Engineer: The target is a putative bacterial glycosyltransferase.

Target sequence: MENELISIVVPIYNVENYLRMCLDSIQKQTYTNFECLLINDGSPDNSAEICREYVAKDSRFRYFEKENGGLSSARNLGIECSGGGRTLLL

Starting minibinder: QNPLTIPAHLRPESNDITVMKDNVIRAIDVETGEVIEEQELDPDVYSPEEIEFIKNLGKANAKVKLQIAKDRSPELYERMKRILEAQ

Structure prediction before any mutation:
């Protein structure tokens, strides 16, 4: 029951200046049994580079890109890619 | 199983903010103050540690949304502050 993976889906678009704050808050949690799916919804900024930094330093972070399609499409990709029994959509 | 949704998003066009109380996650429309969506964190499904984790994520995400609003829309920022303070 306590061993199920929580998959956190983070849709990303045009928020490069806030992204580190968001990801740090996830990474610093004392609860560890999670994966964080970073879904870049075609962001026109440096979000991709920031995402790759977190993936490189913490294997719980996974990065996916898609053509811009809006919040629902980014969430759907995150759900599709999740490996957990419980998915948390941010 | 339905995925758990924390409705607070990192998108500047979203006019909602997520609040947490009594193990219930709510998205509140900043313009109207109405609850758009809510989802219960059932303690028979989620452990206390998982509930605490999810609560902390919701609080942190609300802070990020508040900062985005502060930078981009003073009116939206003040409305979000009032909603968060009412909790």
């Amino acid at each position: 029951m306590e061993n199920e993976l929580i998959s956190i889906v983070v849709p990303i678009y045009n928020v490069e200046n806030y992204l580190r704050m968001c990801l740090d808050s996830i990474q610093k949690q004392t609860y560890t049994n999670f994966e964080c799916l970073l879904i870049n919804d075609g962001s026109p900024d440096n979000s991709a580079e920031i995402c790759r930094e977190y993936v490189a330093k913490d294997s719980r972070f996974r990065y996916f890109e898609k053509e811009n399609g809006g919040l629902s499409s980014a969430r759907n990709l995150g759900i599709e890619c999740s490996g957990g029994g419980r998915t948390l959509l941010l | 199983q339905n995925p758990l949704t924390i409705p607070a998003h990192l998108r500047p066009e979203s006019n909602d903010i997520t609040v947490m109380k009594d193990n219930v996650i709510r998205a509140i429309d900043v313009e109207t103050g109405e609850v758009i969506e809510e989802q219960e964190l059932d303690p028979d499904v989620y452990s206390p540690e998982e509930i605490e984790f999810i609560k902390n994520l919701g609080k942190a995400n609300a802070k990020v949304k508040l900062q985005i609003a502060k930078d981009r829309s003073p009116e939206l920022y003040e409305r979000m502050k009032r909603i968060l303070e009412a909790q």

Analyst: Every structure and outcome here is a computed prediction, with no binding measured.

Engineer: Would the p.Leu57Gly/p.Ile68Ala design bind less well than the starting sequence?

Analyst: Yes, far less well, as predicted. Binder Leu57, in the first helix, rests against target Ile8, Ile26 and Gln29, while glycine only grazes Gln29. Binder position 68 still reaches target Tyr18 as alanine. Losing leucine's hydrophobic bulk is the likelier cause, though the swaps aren't separated. The start remains the parent sequence.

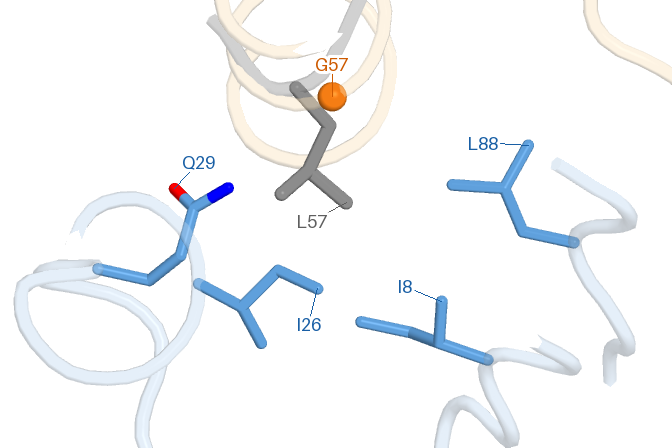
Binder p.Leu57Gly near target Ile8, Ile26, Gln29 and Leu88, with the old side chain gray, the new one orange and target residues blue. Each close-up shows one of several predicted models, with close polar atoms joined by dashes; the description keeps to bonds found in a majority of the models.

Engineer: How's binding affected by p.Gln67Asp/p.Asp71Tyr?

Analyst: Negatively, in the prediction. On the binder helix, Gln67 touches target Tyr18 and Met21, but the shorter aspartate reaches only Met21. Binder Asp71 hydrogen-bonds to target Tyr18, whereas tyrosine finds no steady partner. Both swaps withdraw contact from that target ring, which may explain the decline.

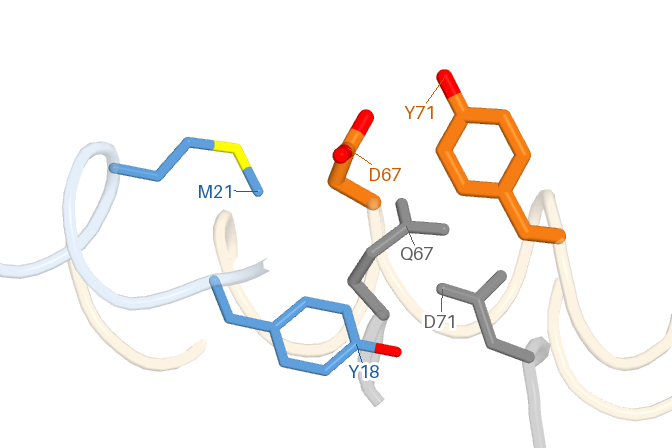
Binder p.Gln67Asp/p.Asp71Tyr with target Tyr18 and Met21.

Engineer: Is p.Glu50Asn/p.Val64Asn a stronger or weaker binder than the parent sequence?

Analyst: Much weaker, as modelled. Neutral asparagine at binder helix position 50 keeps the hydrogen bond to target Tyr31 but loses the salt bridge to target Arg86. Binder Val64 lies against target Met21 and Cys22, and its polar replacement keeps only Cys22. Binder Leu4 also loses backbone bonds to target Thr87 and Leu89. Either swap could be responsible.

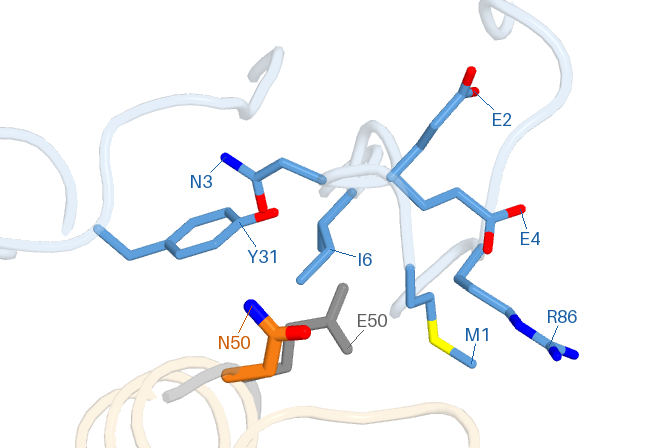
Binder p.Glu50Asn with target residues including Ile6, Tyr31 and Arg86.

Engineer: Does p.Gln1Val/p.Leu57Gly help or hurt?

Analyst: It hurts predicted binding badly. The binder's terminal Gln1 only brushes target Gly85, so valine has little contact to forfeit. Binder Gly57 again gives up the packing against target Ile8 and Ile26. With both glycine designs falling sharply, that leucine probably matters.

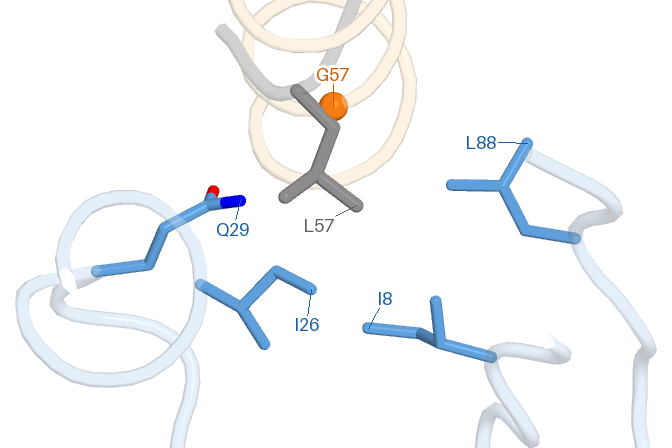
Binder p.Leu57Gly with target Ile8, Ile26, Gln29 and Leu88.

Engineer: Would p.Ala60Gln/p.Asp71Val be worth keeping?

Analyst: No, predicted binding declines. Glutamine at binder helix position 60 makes fuller contact with target Ser25 than alanine does. However, valine at binder position 71 cannot make aspartate's hydrogen bond to target Tyr18 and hardly reaches the ring. That loss may outweigh the gain.

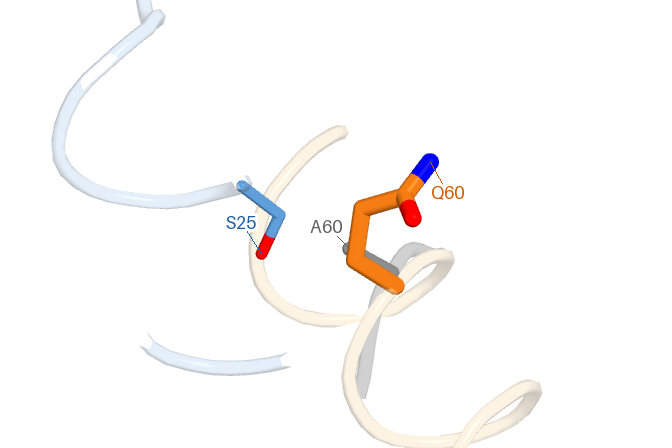
Binder p.Ala60Gln with target Ser25.

Engineer: Would p.His9Asn/p.Arg11Asp bind less well than the parent sequence?

Analyst: No, it's predicted to bind about as well. In a binder loop, His9 hydrogen-bonds to target Arg75, while binder Arg11 forms a salt bridge with target Asp41 and touches Tyr13, Gly70 and Leu71 there. Their replacements only skim target Leu90 and Leu71. The contacts don't explain why this costs so little.

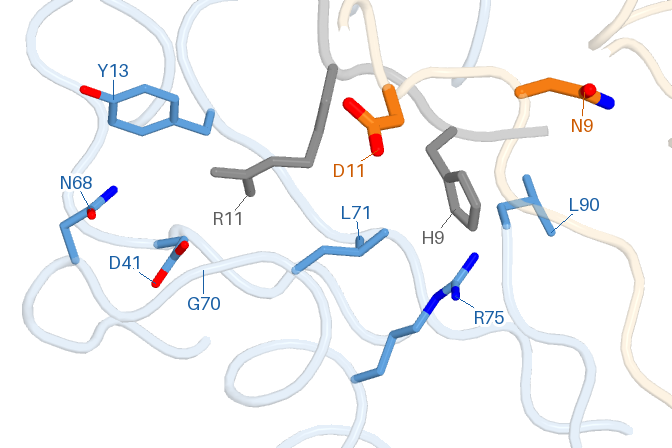
Binder p.His9Asn/p.Arg11Asp with target residues including Asp41, Leu71, Arg75 and Leu90.

Engineer: How's binding affected by p.His9Glu/p.Arg11Asp?

Analyst: It isn't, really, in the prediction. Binder Glu9 gains a salt bridge with target Arg75, while binder Asp11 has no steady contact. Arginine's bridge to target Asp41 again appears dispensable. The parent sequence is still the starting one.

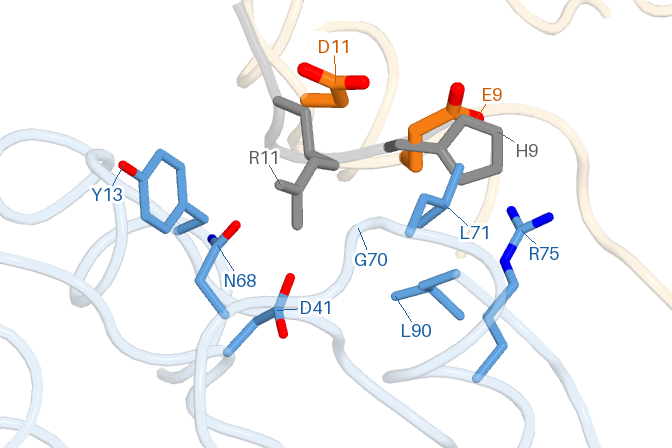
Binder p.His9Glu/p.Arg11Asp with target residues including Tyr13, Asp41, Leu71 and Arg75.

Engineer: Is p.Pro7Asp/p.Val45Tyr a stronger or weaker binder?

Analyst: Stronger, as predicted, and it becomes the parent sequence. Pro7, in the binder's first strand, scarcely meets target Arg75 and Leu89. Aspartate lies against both, forms a salt bridge with that arginine and makes backbone hydrogen bonds with target Leu88 and Leu90. Unlike proline, it has a backbone NH, which plausibly suits strand pairing. Nearby, binder Leu4 switches its backbone partner from target Thr87 to Ser7. In a binder loop, Tyr45 keeps valine's backbone bond to target Arg86 and adds packing against it, so both swaps may contribute.

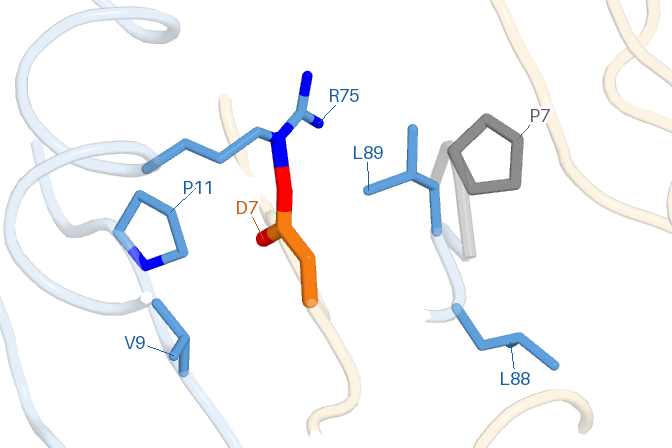
Overlay of binder p.Pro7Asp with target Val9, Pro11, Arg75, Leu88 and Leu89.

Engineer: Does p.Pro48Asp/p.Asn56Ser help or hurt?

Analyst: It helps predicted binding, and both swaps carry forward. On the binder helix, Asn56 only grazes target Gln29, whereas serine hydrogen-bonds to it. Binder position 48 has no steady contact before or after. The pose also shifts, returning binder Leu4 from target Ser7 to Thr87, so the new hydrogen bond may be only part of the reason.

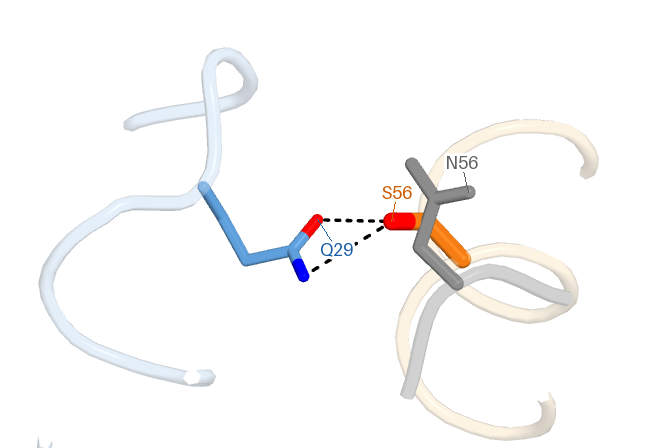
Binder p.Asn56Ser with target Gln29.

Engineer: If p.His9Asn/p.Ile68Ala were adopted, would it be worth keeping?

Analyst: Yes, predicted binding improves, making this the parent sequence. By now binder His9 touches only target Leu90. Asparagine hydrogen-bonds to target Arg75 and the Leu90 backbone, and rests on target Leu89. Binder Asp7 regains its bridge to target Arg75, and binder Ala68 keeps isoleucine's contact with target Tyr18. Both swaps also appear in earlier designs that bring no gain, so their value probably depends on the surrounding sequence and pose.

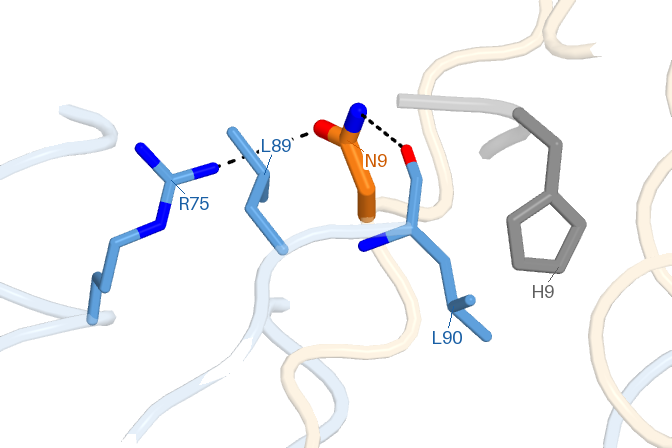
Overlay of binder p.His9Asn with target Arg75, Leu89 and Leu90.

Engineer: Would p.Asp7Glu/p.Tyr46Pro bind less well than this parent sequence?

Analyst: Yes, the predicted drop is large. Glutamate preserves aspartate's contacts at binder position 7. In the loop before the binder helix, however, Pro46 loses tyrosine's packing against target Leu88, and binder Tyr45 and Glu50 lose their bonds to target Arg86. Proline may distort this loop, though a cost from glutamate can't be excluded.

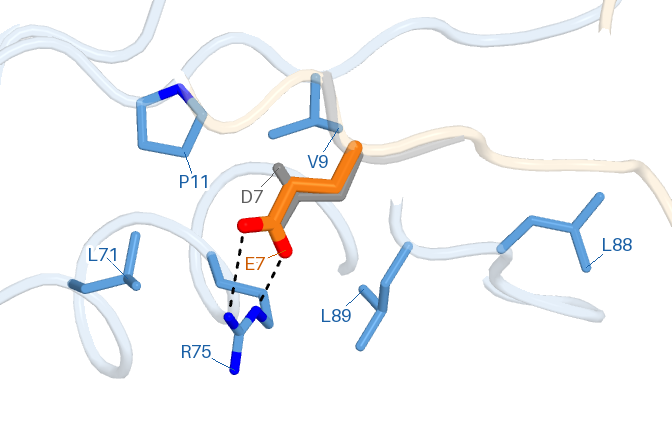
Binder p.Asp7Glu with target residues including Pro11, Arg75, Leu88 and Leu89.

Engineer: How's binding affected by p.Thr5Val/p.Glu52Lys?

Analyst: Very negatively, as modelled. Thr5, in the binder's first strand, hydrogen-bonds to target Ser82 and pairs with the backbone of target Arg86 and Leu88. Valine has a similar shape but no hydroxyl. The other swap reverses the charge of a binder helix residue with no steady target contact. This design can't be placed reliably on the target, so its contacts are unknown.

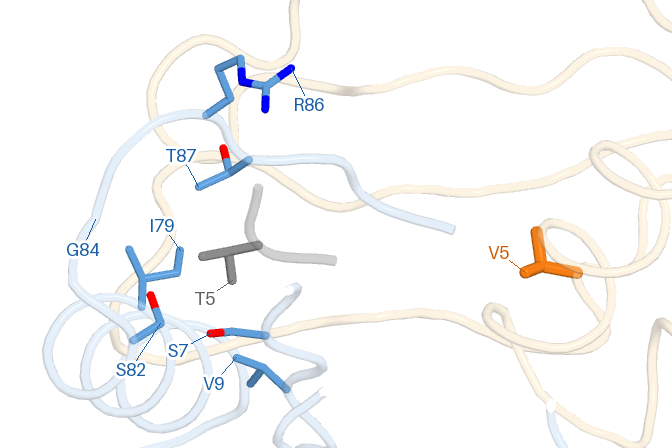
Overlay of binder p.Thr5Val with target residues including Ser7, Ser82 and Arg86.

Engineer: Is p.Thr5Val/p.Asp42Ser stronger or weaker than the parent sequence?

Analyst: Far weaker in the prediction, again without a trustworthy pose. Binder loop residue Asp42 has no steady contact to lose. The shared valine swap suggests that threonine's hydroxyl matters beside target Ser82, although neither design tests it alone.

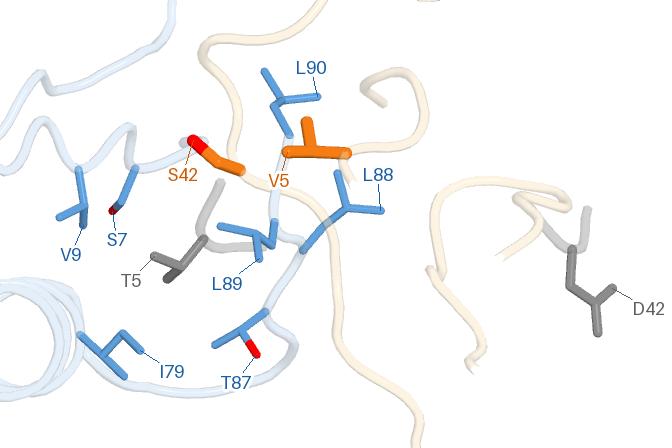
Overlay of binder p.Thr5Val/p.Asp42Ser with target residues including Ser7, Val9, Thr87 and Leu88.

Engineer: Does p.Tyr46Glu/p.Glu50Gln help or hurt?

Analyst: It's predicted to hurt severely. Binder Tyr46 covers target Leu88, a hydrophobic partner ill suited to glutamate. Binder Glu50 forms a salt bridge with target Arg86, which neutral glutamine cannot make. Either change could matter, but the new pose is too uncertain to tell.

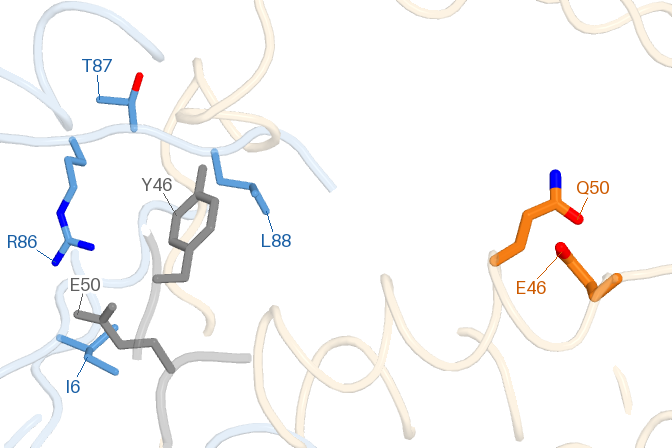
Overlay of binder p.Tyr46Glu/p.Glu50Gln with target Ile6, Arg86, Thr87 and Leu88.

Engineer: Would p.Thr18Pro/p.Gln67Lys be worth adopting?

Analyst: No, computed binding falls steeply. Thr18, in the binder's second strand, touches target Leu90 and hydrogen-bonds to its backbone. Proline loses both interactions and may disrupt the strand. Binder Lys67 keeps glutamine's contact with target Met21, making proline the likelier cause.

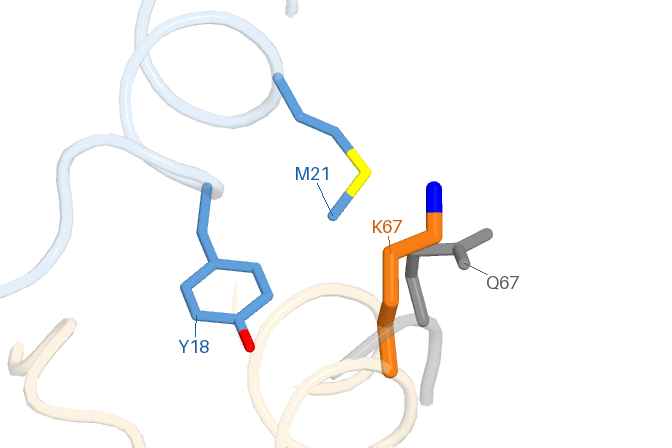
Binder p.Gln67Lys with target Tyr18 and Met21.

Engineer: Would p.Ile6Phe/p.Glu50Asp bind less well than the parent sequence?

Analyst: Yes, it's expected to bind far less well. Binder Ile6 nestles against the target's Ile6 and Leu90, and pairs with the backbone of target Ser7 and Val9. Phenylalanine exchanges all this for a backbone hydrogen bond to target Arg75. Binder Asp50 keeps the salt bridge with target Arg86, so the likelier problem is a ring too bulky for the strand's position.

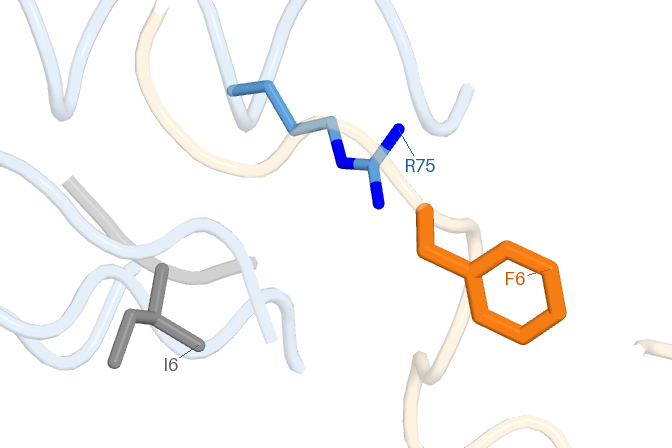
Overlay of binder p.Ile6Phe with target Arg75.

Engineer: Which design is best overall?

Analyst: The one carrying p.Pro7Asp/p.His9Asn/p.Val45Tyr/p.Pro48Asp/p.Asn56Ser/p.Ile68Ala. It's predicted to bind far better than the start, with a confidently modelled interface.

Final sequence: QNPLTIDANLRPESNDITVMKDNVIRAIDVETGEVIEEQELDPDYYSDEEIEFIKSLGKANAKVKLQAAKDRSPELYERMKRILEAQ

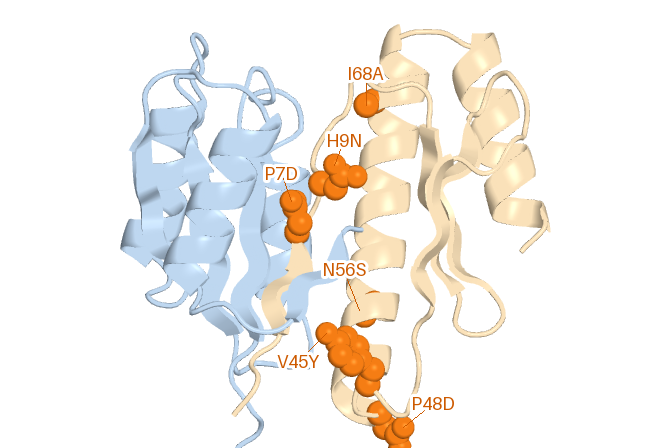
The final complex, with the target pale blue, the binder pale orange and side chains that differ from the start as orange spheres.

Engineer: What does this target want from a binder?

Analyst: The predictions favor a binder strand around positions 4 to 7 that pairs with the target backbone at Ser7 and Val9, and at Arg86, Leu88 and Leu90. Because the swaps come in pairs, individual preferences are inferences. They point to a threonine hydroxyl at binder position 5 for target Ser82, an aliphatic side chain at 6, and aspartate at 7 with asparagine at 9 for target Arg75. Binder Thr18 holds the backbone of target Leu90.

Further along, they favor binder Tyr45 and an acidic residue at 50 against target Arg86, with binder Tyr46 covering target Leu88. On the binder helix, hydrophobic Leu57 and Phe53, the latter never swapped, cover the patch around target Ile8, and binder Val64 meets target Met21 and Cys22. Binder Ser56 and Asp71 supply hydrogen bonds to target Gln29 and Tyr18. Binder position 11 seems tolerant, and alanine can suffice at 68.

On the binder, the predictions argue against glycine at 57, proline at 18 or 46, valine at 5, phenylalanine at 6, glutamate at 46, asparagine at 64, neutralizing position 50, and giving up the hydrogen bond at 71.